Researcher: The target is a plasmid stabilisation protein: MTYEVIITPEAEQQIINLHRYITEKAGNVIADNYANALLDYLDGFSTFPHRGNKRDDIRQGMRVTHFRHRTIIAFAVDSRKVFIVGIYHGGQSYETDFL

The starting design is a 94-residue minibinder: MSREEIKRRLRSIVRELYRLYARGEMEAQFEYMMRHAESYEELNAARALVAAFRIGRAELAEEIIERTAGDPPLARRVYKELFMIRIRLENARR

Computed backbone of the complex, before any changes:
């Protein structure tokens, strides 16, 4: 059984911004590799959607997991869908975006 | 992922690229994709997308999407490469 992974417009923009941030810090090659690996990781939600921790305290139905220590993925699982709702990097606070 | 979900995903990213970026910008990115294709099937998908964008005919892109959706591993690779193209083009404009 697999889930449809839907990246929200807000999360898409955050991935674009993350790529820009890493490009500025470490160059295009590292940024491309990171974004590629992140997209592969997001695709893995199709078979393992209930990873990470429930954060109903911030927003009902929200879950959070980490990618490579510094990237936080906020997502929700509903029916056969996984909604990737936020991508945060470098210690960015995600709690205020949902309060 | 079902074939209809794959087609929906591919159609969405292709239409977004077509809407947001100039044809010349897209051709350069597809040429890059062709040079770095990891399979003959990926190369053929990239060639067909280049052809569709050069003549500005959305129906040709639909045909490519349909064919690509019939091969889920290929569809995932093509989708990822298209999203990377979007990322590069957005960031190049800054």
């Amino acid at each position: 059984m697999t889930y449809e992974v839907i990246i929200t417009p807000e999360a898409e923009q955050q991935i674009i911004n993350l790529h820009r941030y890493i490009t500025e810090k470490a160059g295009n090659v590292i940024a491309d590799n990171y974004a590629n690996a992140l997209l592969d990781y997001l695709d893995g939600f199709s078979t393992f959607p209930h990873r990470g921790n429930k954060r109903d305290d911030i927003r009902q139905g929200m879950r959070v997991t980490h990618f490579r220590h510094r990237t936080i993925i906020a997502f929700a699982v509903d029916s056969r869908k996984v909604f990737i709702v936020g991508i945060y990097h470098g210690g960015q606070s995600y709690e205020t975006d949902f309060l | 992922m079902s074939r209809e979900e794959i087609k929906r995903r591919l159609r969405s990213i292709v239409r977004e690229l077509y809407r947001l970026y100039a044809r010349g910008e897209m051709e350069a990115q597809f040429e890059y994709m062709m040079r770095h294709a990891e399979s003959y099937e990926e190369l053929n998908a990239a060639r067909a997308l280049v052809a569709a964008f050069r003549i500005g005919r959305a129906e040709l892109a639909e045909e490519i999407i349909e064919r690509t959706a019939g091969d889920p591993p290929l569809a995932r690779r093509v989708y990822k490469e298209l999203f990377m193209i979007r990322i590069r083009l957005e960031n190049a404009r800054r």

How does it sit?

Modeller: The structures and outcomes here are all computed, and none has experimental support. Binder helix 5 provides most of the interface. Its F83 rests against target E12, I15 and L39, M84 against D32, A35 and N36, and I87 against H19, while N91 hydrogen-bonds to target H19, R20 and the I16 backbone. Salt bridges surround these: binder R8 with target E4, R9 and R76 with D43, K80 with D40, R86 with E12, and R88 with D32.

Researcher: The first candidate combines R9I, M84K and R94Q. Binder R9 pairs with target D43, M84 covers A35 and its neighbours, and R94 lies near the like-charged R20. What happens?

Modeller: The combination is predicted to impair binding, so the start remains the working design. No reliable pose emerges. Putting a charge in methionine's packing site could be costly, as could removing a salt bridge, but the effects cannot be separated.

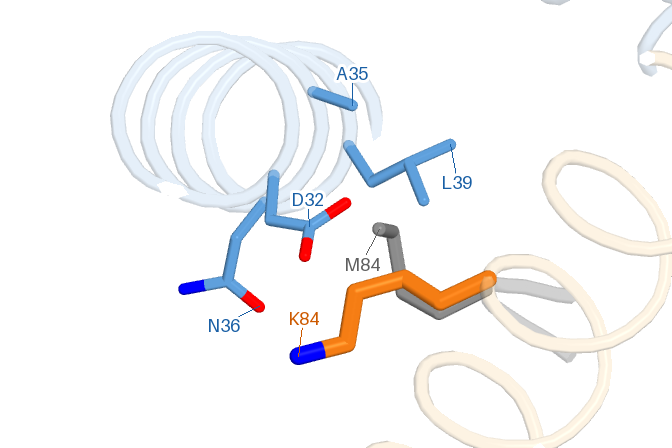
M84K is shown with target D32, A35, N36 and L39, the old side chain in gray, the new in orange and target residues in blue. In every panel, a dashed line is a polar contact in that particular model; the text goes by what most predictions agree on, which may be fewer bonds.

Researcher: What about I87S, where the isoleucine leans on target H19?

Modeller: That is a predicted loss. Serine touches target I16 and H19 and hydrogen-bonds to the histidine, while binder R76 loses its bridge to target D43. The new hydrogen bond apparently cannot replace a larger nonpolar surface.

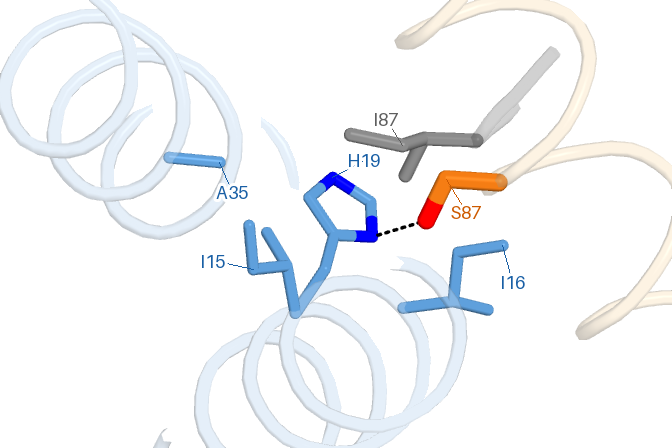
I87S is shown with target I15, I16, H19 and A35.

Researcher: Suppose helix 5 takes F83L, R86L and I87L, where the original residues meet target E12, I15, H19 and L39.

Modeller: This candidate is predicted to bind more weakly. The pose shifts: binder L87 reaches target I15 and I16 as well as H19, but L83 leaves I15, and L86 touches I16 with no bridge to E12. Binder R8 and R9 also lose their bridges. The extra nonpolar contact seems insufficient compensation.

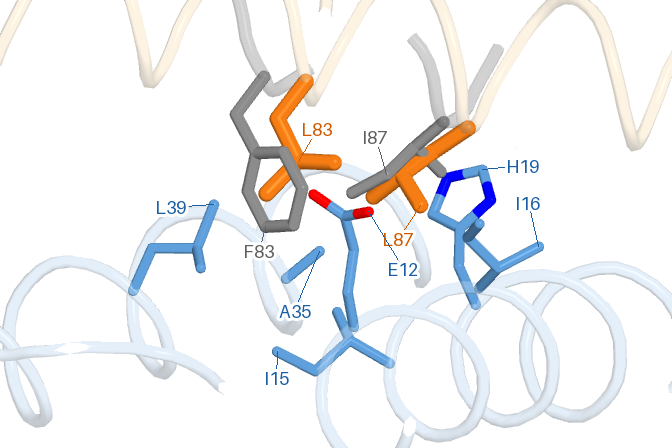
I87L and F83L appear with target E12, I15, I16, H19, A35 and L39.

Researcher: Binder Y40, in helix 3, has no lasting contact with the target. How does Y40L fare?

Modeller: It is a predicted gain and enters the working design. Leucine makes no stable contact either, though binder R76 and K80 now pack against their target partners D43 and D40. The benefit may be indirect, through how the helices settle.

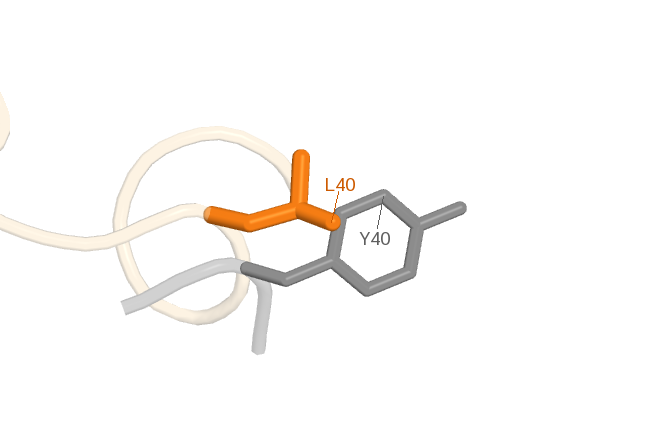
Y40L is shown, with no target residue near enough to draw.

Researcher: And N44A, in the same helix and also without a regular target partner?

Modeller: It is predicted to be damaging. Alanine gains no partner, and binder R9 loses its bridge to target D43. The local contacts do not explain why.

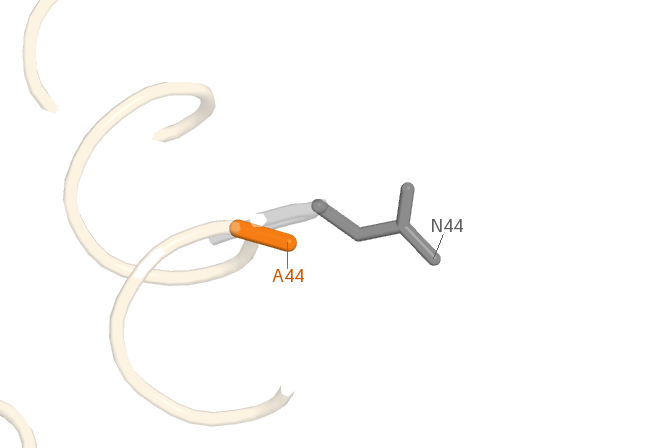
N44A is shown, with no target residue in drawing range.

Researcher: Take Y18R, F83L and R86Q together. Binder Y18, in helix 1, has no persistent target contact, while F83 and R86 both meet target E12.

Modeller: The predicted loss is large. Binder L83 retains only target L39, Q86 gives up the E12 bridge, and R18 finds no partner. Weakening neighbouring contacts together is a plausible cause, although no substitution is isolated.

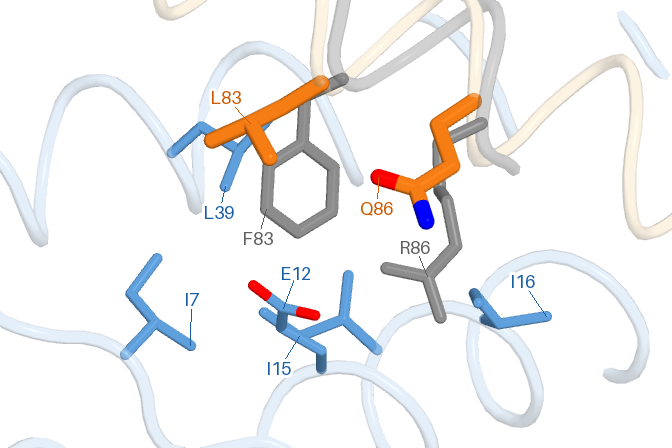
F83L and R86Q appear with target I7, E12, I15, I16 and L39.

Researcher: What if F83L comes with K7R and E81R? Binder K7 in helix 1 and E81 in helix 5 do not consistently touch the target.

Modeller: This is predicted to impair binding severely. Binder R7 stays unengaged, R81 grazes target N36, and L83 only brushes target I7 and L39. Poorer packing at binder position 83 may contribute, alongside the charge reversal at 81.

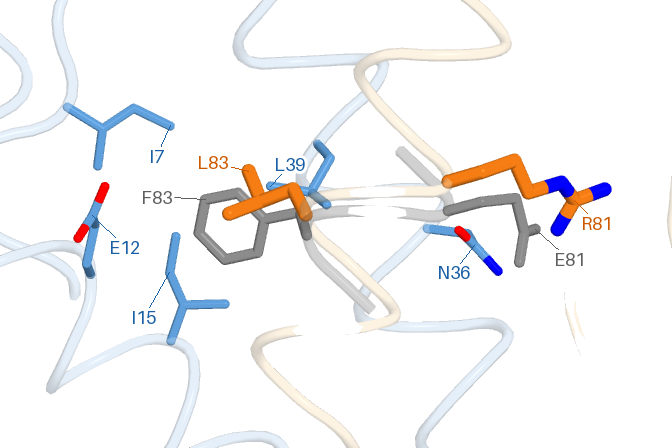
F83L and E81R appear with target I7, E12, I15, N36 and L39.

Researcher: Binder S12, in helix 1, also lacks a stable contact. What does S12E do?

Modeller: It is predicted to be tolerated, with essentially no change, and is not carried forward. The glutamate does not engage the target. Binder R76 adds a bridge to target D40, without evident benefit.

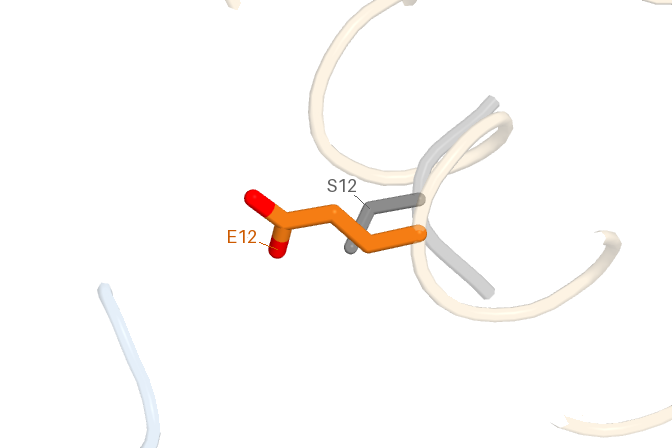
Binder S12E is shown, with no target residue close enough to include.

Researcher: What about F83L alone, replacing the ring that lies against target E12, I15 and L39?

Modeller: It is predicted to weaken binding. Leucine keeps only target L39, suggesting that the broader ring is needed to span this patch. The loss is smaller than with Y18R and R86Q, or K7R and E81R, so those pairs probably add harm of their own.

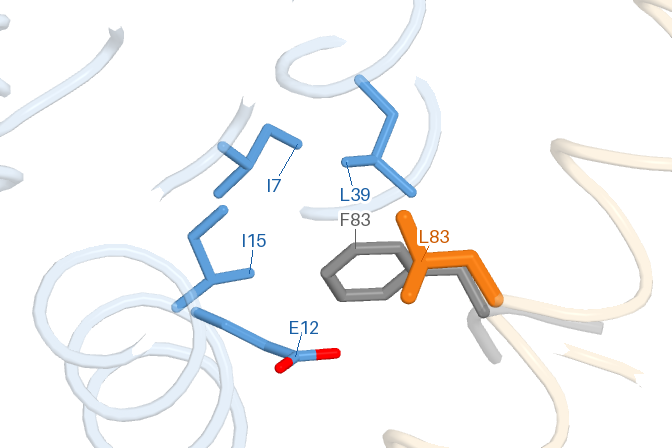
F83L is shown with target I7, E12, I15 and L39.

Researcher: Consider N44A, A58P and R94N. Binder N44 and A58, the latter in helix 4, have no regular target contact, while the terminal R94 lies against target R20.

Modeller: Together they are predicted to be advantageous, and all three join Y40L in the working design. Binder N94 only skims target R20, and A44 and P58 remain unengaged. Relief of repulsion between the arginines is plausible, but proline could also matter. N44A alone is a predicted loss, so its inclusion does not show that it helps.

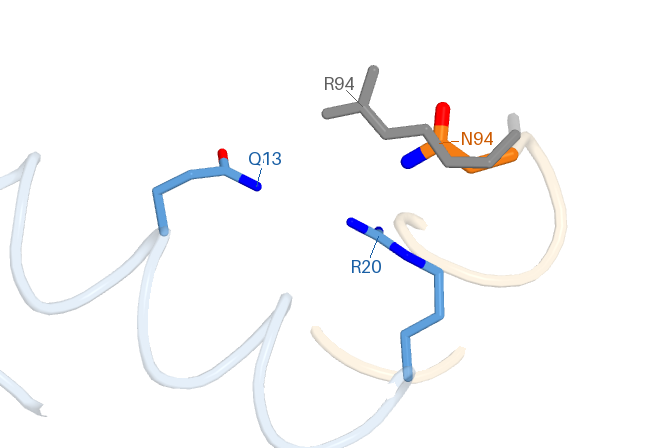
R94N is shown with target Q13 and R20.

Researcher: Binder K80 lies along target N36, L39 and D40, forming a salt bridge with the aspartate. How does K80R compare?

Modeller: The candidate is predicted to bind more weakly. Arginine keeps those contacts, adding a bridge to target D43 and a hydrogen bond to the N36 backbone. The contacts leave this loss unexplained, and show that additional interactions need not mean a better interface.

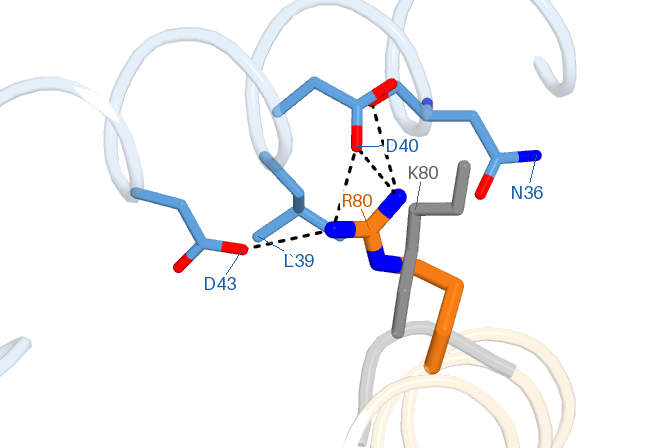
K80R is shown with target N36, L39, D40 and D43.

Researcher: And E90L, where the helix 5 glutamate rests on target I16?

Modeller: That is predicted to be very damaging. Leucine makes only glancing contact with target I16 and R20, and binder F83 loses target I15. Although leucine might seem a natural partner for isoleucine, glutamate may fit better here, packing through its methylenes while leaving its charge exposed.

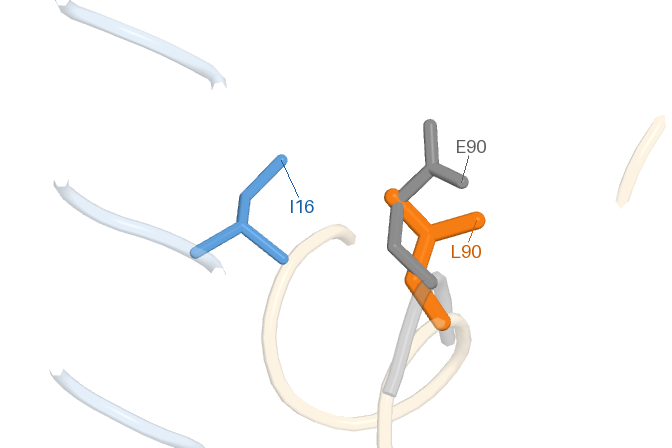
E90L is shown beside target I16.

Researcher: Binder A28, in helix 2, has no sustained target contact. What follows from A28G?

Modeller: A predicted loss follows, with no change in contacts. Glycine generally favors helices less than alanine does, so it may destabilise helix 2.

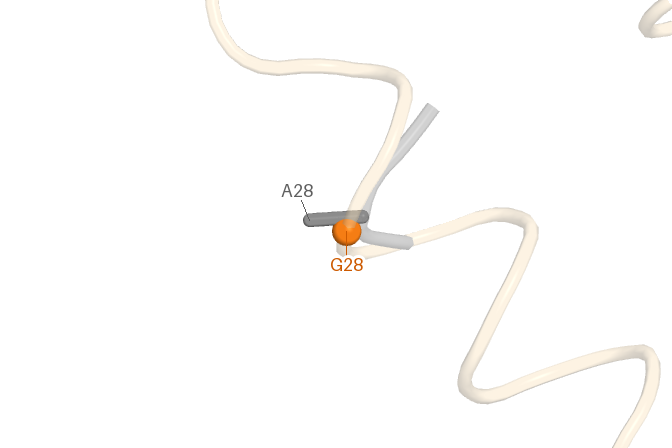
A28G is shown, with no target residue near enough to appear.

Researcher: What about R8I, at the helix 1 arginine that pairs with target E4?

Modeller: Binding is predicted to be much weaker. Isoleucine has no stable partner. Binder R9 also trades its bridge to target D43 for a hydrogen bond to the V5 backbone, and binder M1 loses its hydrogen bond to target T2. The arginine probably helps position helix 1 in this pose.

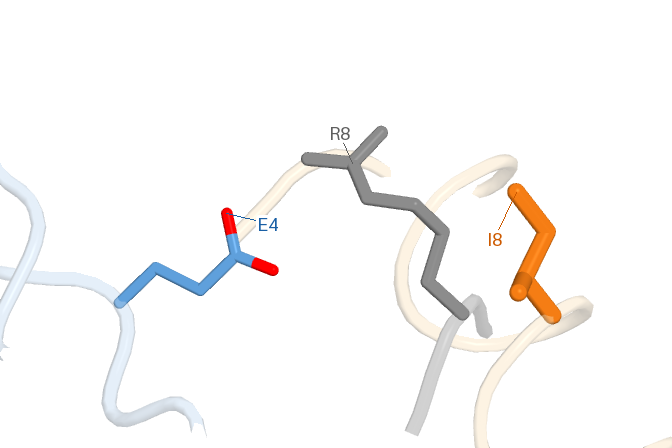
R8I is shown beside target E4.

Researcher: Now take E5L, E81N and R86M. Binder E5, in helix 1, sits against the like-charged target E4, E81 grazes target N36, and R86 bridges to target E12.

Modeller: The result is a large predicted loss. Binder L5 packs against target E4 and I6, N81 loses contact, and M86 merely brushes target I16. Losing the E12 bridge may outweigh any relief of repulsion. Every candidate replacing binder R86 fares worse, though each carries other substitutions too.

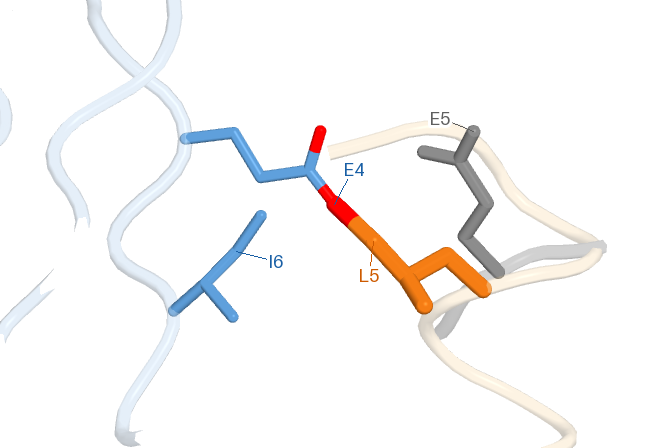
E5L appears with target E4 and I6, the old binder overlaid on the new pose.

Researcher: Binder Y32, in helix 2, makes no consistent target contact. What does Y32L do?

Modeller: It is predicted to improve binding and is added to the working design. Leucine itself stays unengaged, but the pose shifts. Binder F30 now packs against target I6, T8 and P9, binder M1 releases target T2 and E4, and binder E5 no longer crowds the charge of E4. The smaller side chain may let helix 2 settle against the target.

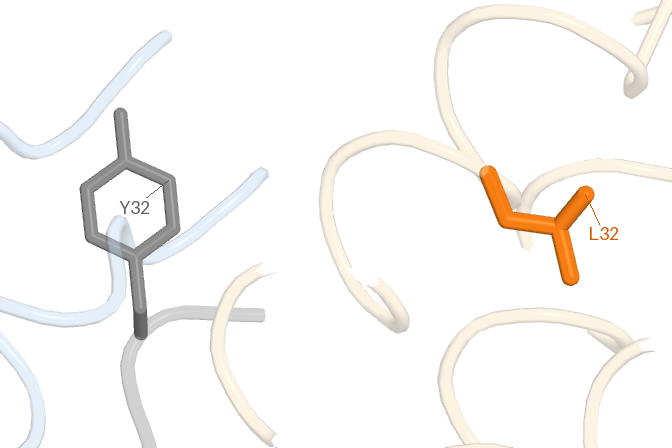
Y32L appears with the old binder overlaid on the new pose and no target residue in drawing range.

Researcher: And E27W, at another helix 2 position without a lasting target contact?

Modeller: That candidate is predicted to bind far more weakly. Tryptophan finds no stable partner, and the pose moves again: binder F30 loses target I6, T8 and P9, and binder E5 returns beside target E4. The bulky ring, or the missing charge, seems to undo the arrangement that accompanies Y32L.

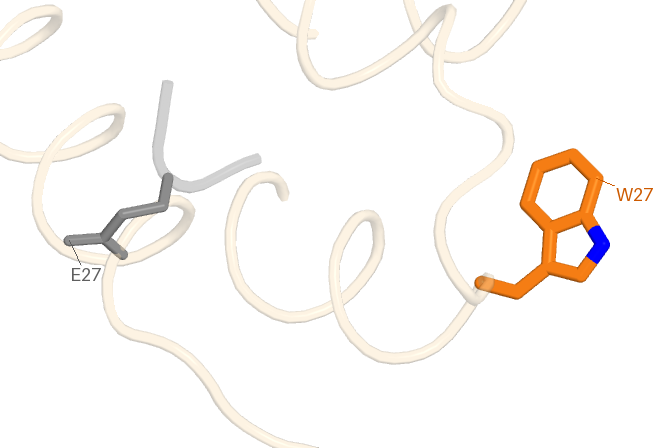
E27W appears with the old binder overlaid on the new pose and no target residue close enough to draw.

Researcher: Which design is best overall?

Modeller: The one carrying Y32L, Y40L, N44A, A58P and R94N, which has a confidently modelled interface and is predicted to bind far more tightly than the start: MSREEIKRRLRSIVRELYRLYARGEMEAQFELMMRHAESLEELAAARALVAAFRIGRPELAEEIIERTAGDPPLARRVYKELFMIRIRLENARN

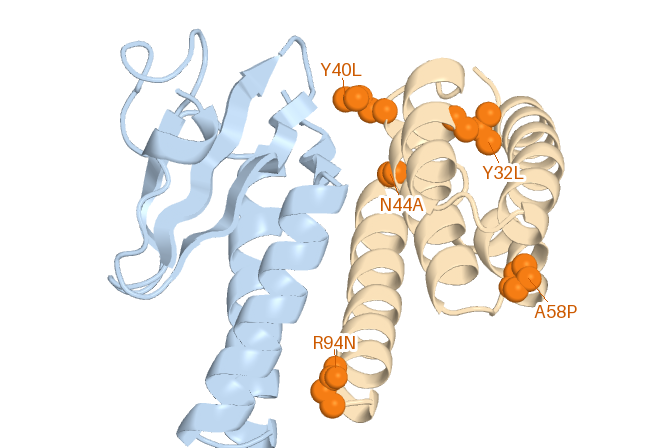
The whole final complex is shown with the target in pale blue, the binder in pale orange and side chains that differ from the start as orange spheres.

Researcher: What does this target want from a binder?

Modeller: The predictions favor a nonpolar centre on binder helix 5: phenylalanine at 83 across target E12, I15, I16 and L39, isoleucine at 87 against H19, and methionine at 84 over A35 and L39, though 84 is never varied alone. Around it, they favor positive side chains facing the target's acids: binder R76 at E4 and D43, K80 at D40, R86 at E12, and R88 at D32. Binder E90 rests on target I16, and N91 supplies hydrogen bonds nearby.

The best pose also covers target I6 with the nonpolar binder residues F30, M34 and L43, while binder R47 pairs with target E4. Binder R8 matters in the earlier pose but is not among these final contacts. Leucine is favored over tyrosine at binder positions 32 and 40, apparently for indirect reasons, although L40 ultimately touches target R80.

The predictions argue against shrinking binder F83 or I87, exchanging K80 for arginine or E90 for leucine, and placing glycine at 28 or tryptophan at 27. More tentatively, since the evidence comes from combined substitutions, they favor keeping the bridge to target E12 and avoiding positive charge beside target R20.